The binder covers a patch of helix and loop on a STAS domain-containing protein from Mycobacteriaceae, a surface where hydrophobic side chains lie among polar groups and exposed backbone. Nothing here is tested at the bench: the structures, and all effects on binding, are computed by a model.

The target sequence: MSSARYSVTTEAHADYIVLTLAGVIDMASAPHVADEVGAALRNRPPLLIFDLSAVTFLATTGMSILIEAHRRCHELSLDCRVVAHGRVTLRPMQQLGIDHMFHLYDSIELAVSDRGDPTET

The starting binder, a 78-residue miniprotein: SAEDAYEALHREYIRSARPFFKRLRRVVRALIEAGKSPAETRRVRDRLFREQHKKEQKFLRRFQRANPEMERERRARQ

Two binder helices form the starting interface. The first runs past the target's Arg87, Arg91, Pro92, Gln95 and Leu96, while the second covers its Val24, Asp26, Met27, Thr61 and Ser64. Both reach the target's Phe57 and Thr60. Each mutant is built on the current lead and compared with it, beginning from this design.

When you put I14M into the binder, predicted affinity for the target falls. Ile14, on the first helix, rests against the target's Pro92, Gln95 and Leu96, and methionine reaches the same residues. The contacts do not explain the loss, though a flexible chain may cost more to hold still than a branched one.

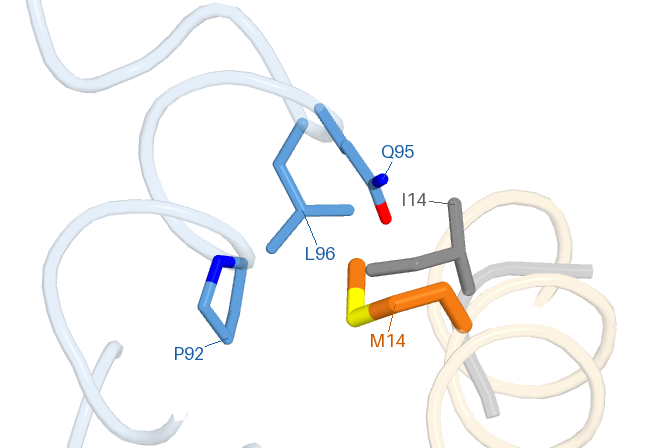
I14M beside the target's Pro92, Gln95 and Leu96, with the old side chain gray, the new one orange and target residues blue. In every panel, a dashed line is a polar contact in that particular model; the discussion ignores those that don't recur across predictions.

The F63Y mutation is predicted to enhance affinity greatly. Neither ring at this position on the second helix makes a lasting contact with the target. Elsewhere, however, the binder's Tyr6 gains packing against the target's Val88, and its His10 gains hydrogen bonds to Arg91 and Gln95. The added hydroxyl therefore seems to act indirectly, perhaps by settling the helices. This mutant becomes the current lead, and F63Y is carried forward.

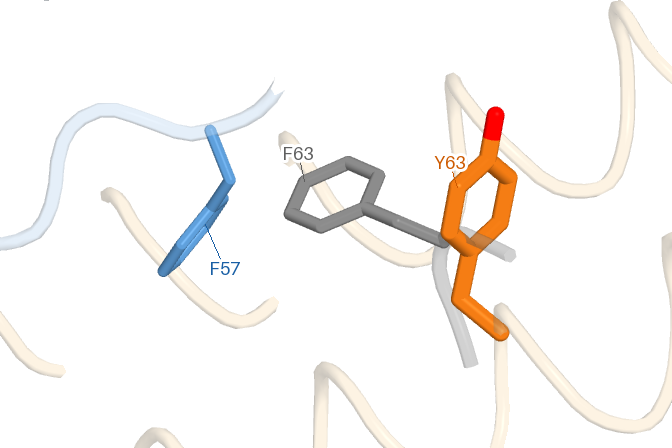
F63Y, shown with the target's Phe57.

If the binder acquires Q64R, the modelled complex is much less stable. Gln64, on the second helix, only grazes the target's Val24, whereas arginine brings a positive charge near the target's Arg5. The binder shifts, and its Tyr13 loses a hydrogen bond to the backbone of Thr60. Repulsion between like charges is a plausible cause.

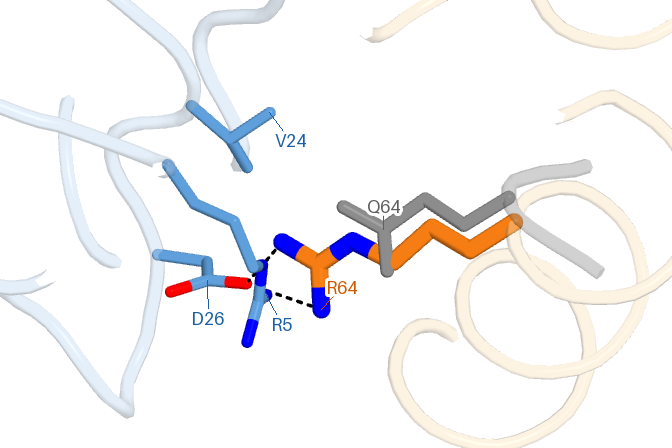
Q64R near the target's Arg5, Val24 and Asp26, with the old binder laid onto the new pose.

With H10F in place, predicted binding stays about level. His10, on the first helix, hydrogen-bonds to the target's Arg91 and Gln95 and lies against Arg91 and Pro92. Phenylalanine cannot make those bonds but packs against all of these residues, which apparently compensates. The lead keeps histidine.

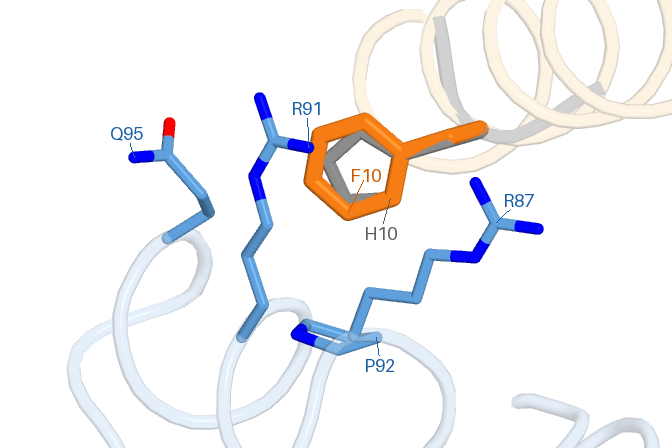
H10F among the target's Arg87, Arg91, Pro92 and Gln95.

On this prediction, R11Q would make binding weaker. Arg11, next along the helix, has no persistent partner on the target, and glutamine merely brushes the target's Arg91 and Gln95. No direct interaction is lost at this position, so the reason remains unclear.

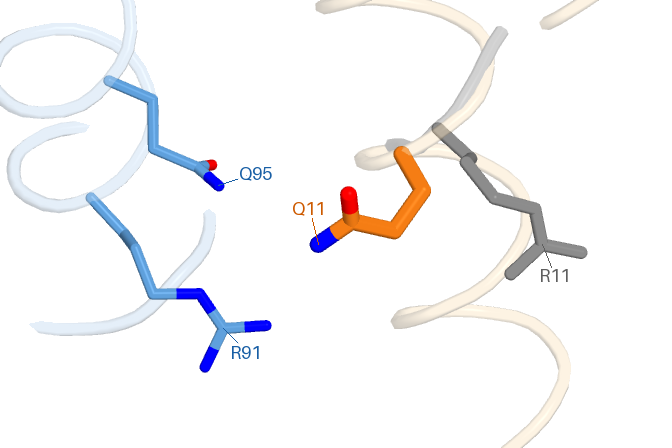
R11Q beside the target's Arg91 and Gln95.

Putting T41V into the second helix lowers the computed affinity. Neither threonine nor valine holds a contact with the target. They are similar in shape, but valine has a methyl in place of the hydroxyl, so any cost may arise within the binder itself.

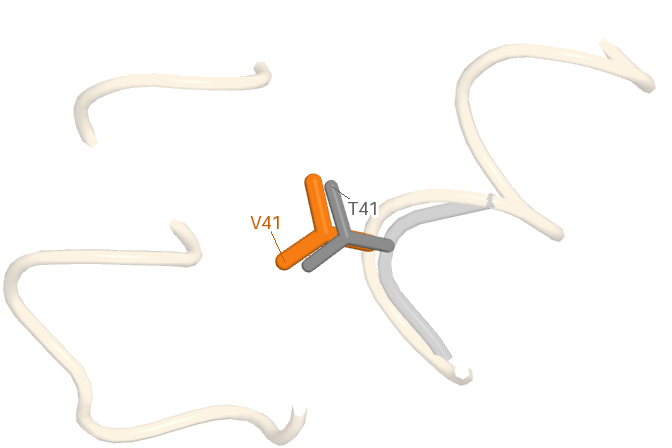
T41V, with no target residue close enough to draw.

The S16N mutation is predicted to reduce affinity sharply. Neither side chain engages the target, yet along the same helix Tyr6 loses the target's Val88, Leu9 loses Phe57, and His10 loses its bond to Arg91. Asparagine is generally a poor fit in mid-helix and may disturb how these neighbors are presented.

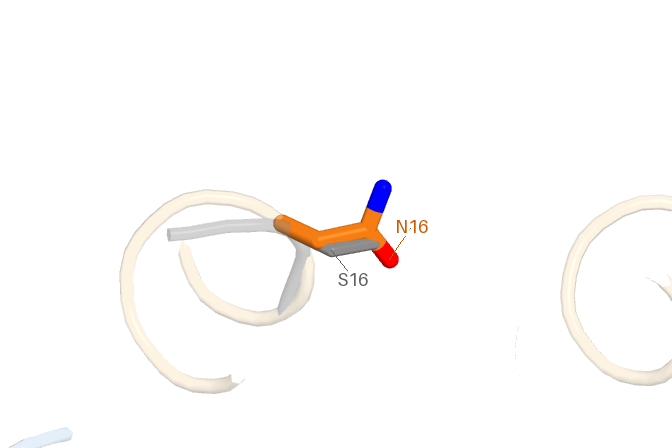
S16N, with no target residue near enough to appear.

Assuming the binder acquires R77Y, the complex is expected to be less stable. Arg77, on the third helix, has no steady hold on the target, while tyrosine reaches the target's Ala4. Meanwhile the binder's Tyr13 loses its bond to the backbone of Thr60, so a peripheral gain may come at the expense of the center.

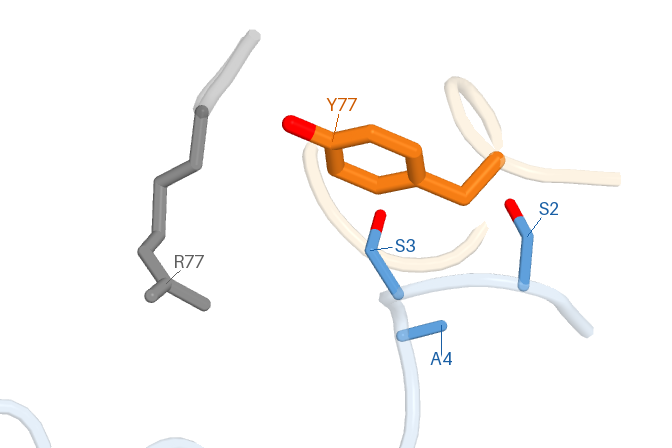
R77Y near the target's Ser2, Ser3 and Ala4, with the old binder laid onto the new pose.

With E56L in place, predicted binding falls steeply. Glu56, on the second helix, lies against the target's Thr60 and hydrogen-bonds to it. Leucine has no polar group to offer, which may be the problem, but the model cannot place this mutant reliably, so its contacts are unknown.

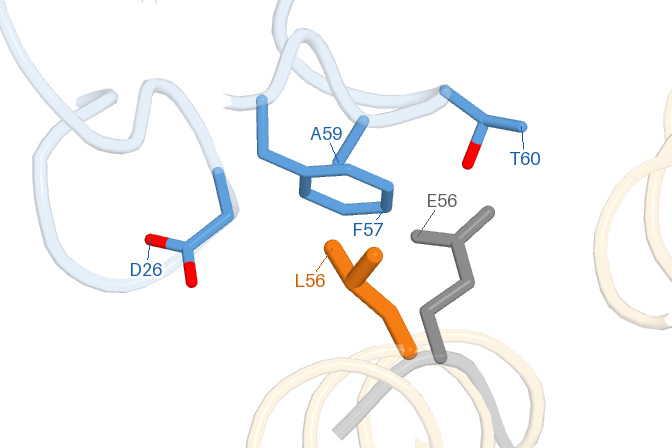
E56L laid onto the earlier design's pose, near the target's Asp26, Phe57, Ala59 and Thr60.

According to the model, Y6L would weaken binding. Tyr6, early in the first helix, packs against the target's Arg87 and Val88 and hydrogen-bonds to the backbone of Arg87. Leucine hardly reaches Arg87. The binder's His10 picks up a bond to that backbone but gives up its bond to Arg91. Tyrosine's reach and hydroxyl both seem suited to this loop.

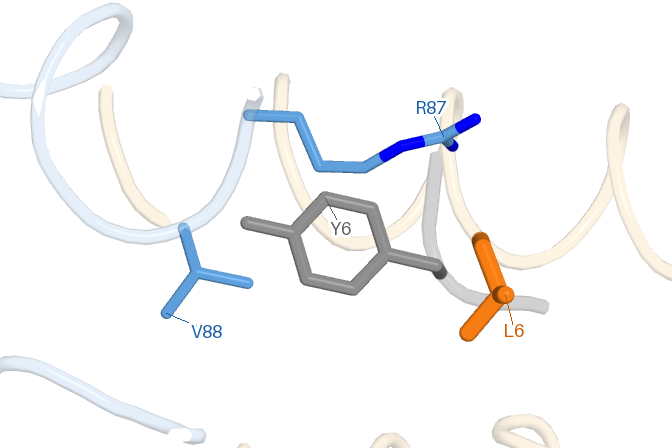
Y6L beside the target's Arg87 and Val88.

When you put Y13M into the binder, modelled affinity drops a long way. Tyr13 sits centrally on the first helix, packing against the target's Phe57, Ala59, Thr60 and Pro92 and hydrogen-bonding to the backbone of Leu58 and Thr60. Methionine keeps only Phe57. The binder moves, and its Tyr6 and His10 also lose contacts, suggesting that this position helps seat the whole helix.

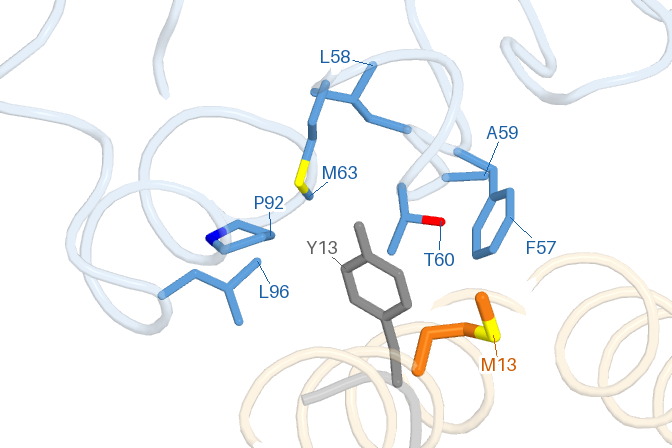
Y13M among the target's Phe57, Leu58, Ala59, Thr60, Met63, Pro92 and Leu96.

The E56D mutation is an affinity-reducing change in the model. Glutamate engages the target's Thr60, while the shorter aspartate hydrogen-bonds to side chain and backbone of both Thr60 and Thr61. But the binder's first helix loses contacts with the target's Val88, Phe57 and Arg91. Together with E56L, this suggests that length matters here as well as polarity: richer local bonding need not improve the whole interface.

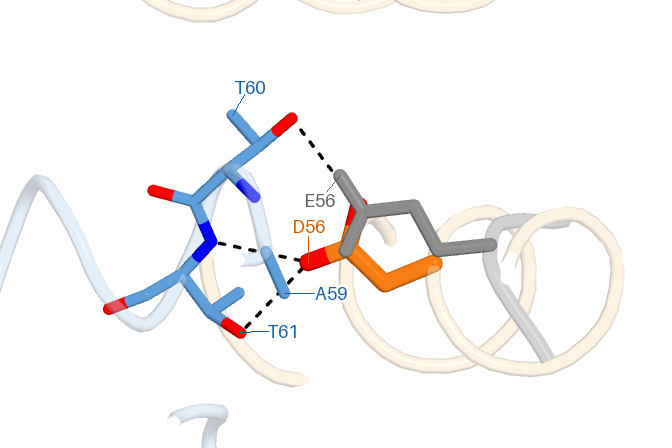
E56D beside the target's Ala59, Thr60 and Thr61.

If the binder acquires R45N, the predicted complex is about as stable as before. Arg45, on the second helix, hydrogen-bonds to the target's Ser64, and the shorter asparagine lets that contact go. The bond apparently contributes little, as is common where water competes. The lead keeps arginine.

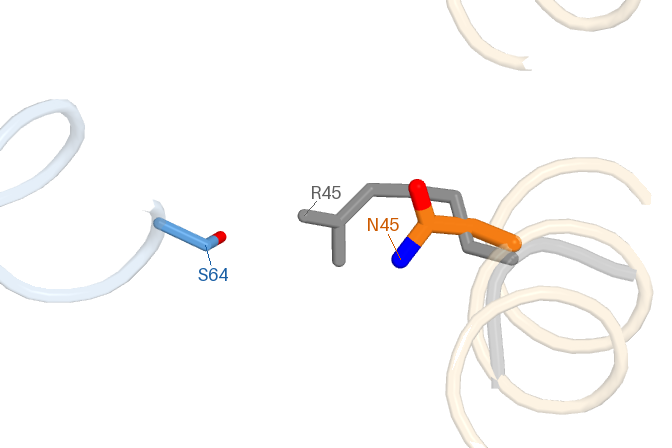
R45N, shown with the target's Ser64.

With R18Q in place, computed binding falls markedly. Arg18, on the first helix, hydrogen-bonds to the backbone of the target's Gln95. Glutamine preserves that bond and adds packing against Leu96, but the binder's Tyr6 loses its bond to Arg87 and its His10 loses Arg91. Perhaps the shorter side chain keeps its bond only by drawing the helix out of position.

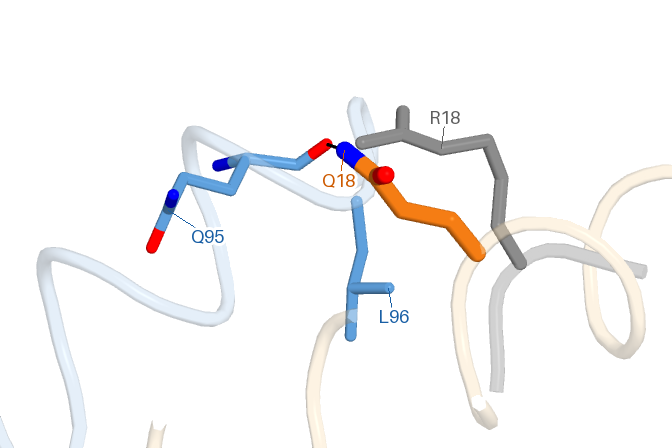
R18Q beside the target's Gln95 and Leu96.

On this prediction, Y13N would leave binding much the same. Of tyrosine's contacts, asparagine retains packing on the target's Phe57 and the bond to the backbone of Leu58. The binder shifts, losing its His10 contacts with Arg91, while His10, Ala17 and Arg18 gain packing on the target's Val88, Met63 and Leu96, respectively. These gains may offset the missing ring, so a ring is not essential. The lead is unchanged.

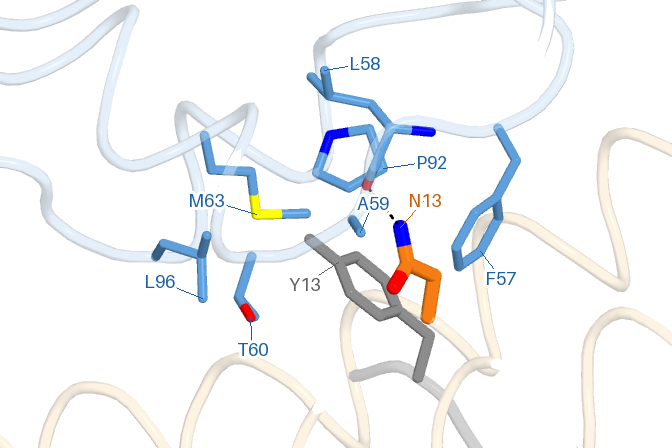
Y13N among the target's Phe57, Leu58, Ala59, Thr60, Met63, Pro92 and Leu96.

When you put Q57Y into the second helix, predicted affinity declines. The binder's Gln57 hydrogen-bonds to the target's Asp26, whereas tyrosine finds no lasting partner. The pose changes, and the binder's Tyr6 and Leu9 lose contacts. The bulky ring may fit poorly beside this acidic loop residue.

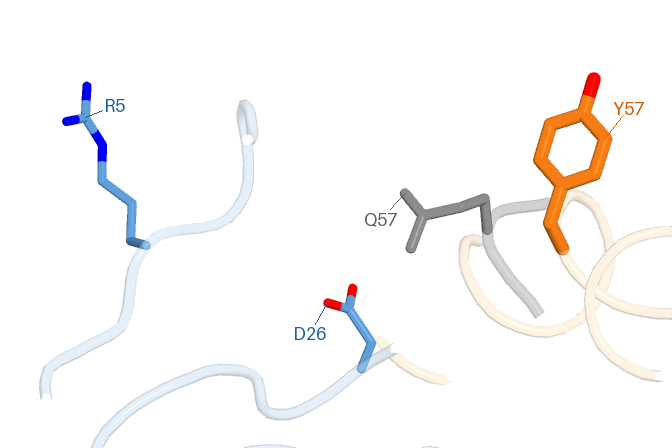
Q57Y near the target's Arg5 and Asp26.

The Y13F mutation is predicted to enhance affinity. Removing the hydroxyl gives up the bonds to the target's backbone at Leu58 and Thr60. The ring still packs against Phe57, Ala59 and Thr60, and now meets the target's Met63 instead of Pro92. Burying a hydroxyl costs energy that its hydrogen bonds may not repay, so a plain ring may sit more comfortably. This mutation is kept.

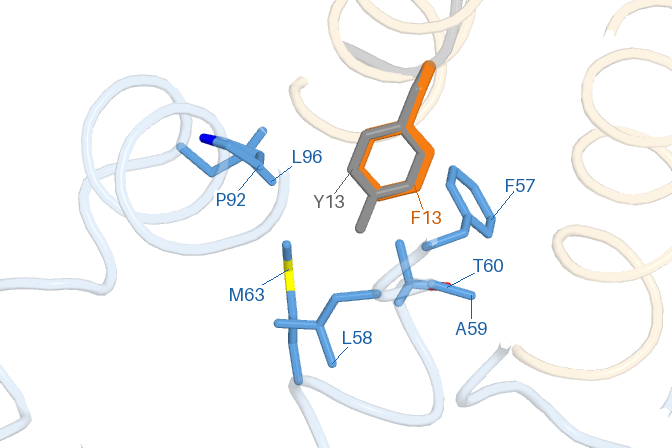
Y13F among the target's Phe57, Leu58, Ala59, Thr60, Met63, Pro92 and Leu96.

The best design overall is Y13F+F63Y, predicted to bind far better than the starting binder, with a confidently modelled interface.

Its sequence: SAEDAYEALHREFIRSARPFFKRLRRVVRALIEAGKSPAETRRVRDRLFREQHKKEQKFLRRYQRANPEMERERRARQ

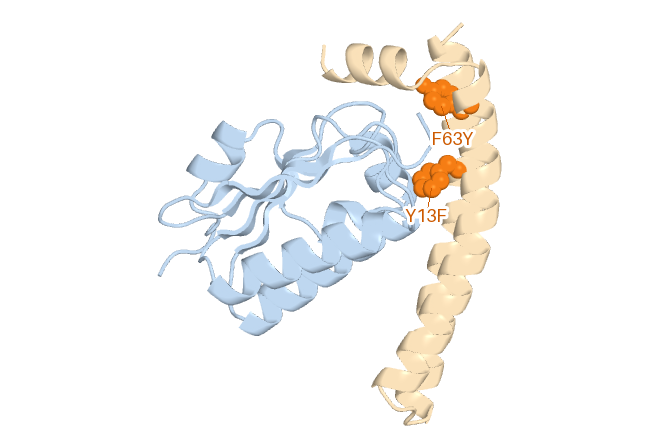
The final complex, with the target pale blue, the binder pale orange and the side chains that differ from the start as orange spheres.

The predictions favor a hydrophobic center, with the binder's Phe13 against the target's Phe57, Ala59, Thr60 and Met63. Asparagine there roughly matches tyrosine, while methionine does much worse. Isoleucine is preferred to methionine at binder position 14, over the target's Pro92 and Leu96. The binder's Phe20, Phe21, Phe49 and Leu60 add packing, though they are never varied.

Around this center, the predictions favor polar side chains with enough reach: the binder's Tyr6 for the target's Arg87 loop, Arg18 for the backbone of Gln95, and Glu56 for Thr60. Binder position 10 accepts histidine or phenylalanine, and Arg45 appears replaceable. Positions without steady target contacts matter too, with Tyr63, Arg11, Ser16 and Thr41 each preferred to the alternative tried. The model argues against a positive charge near the target's Arg5, a bulky ring at binder position 57, and new local contacts that come with a looser hold by the first helix.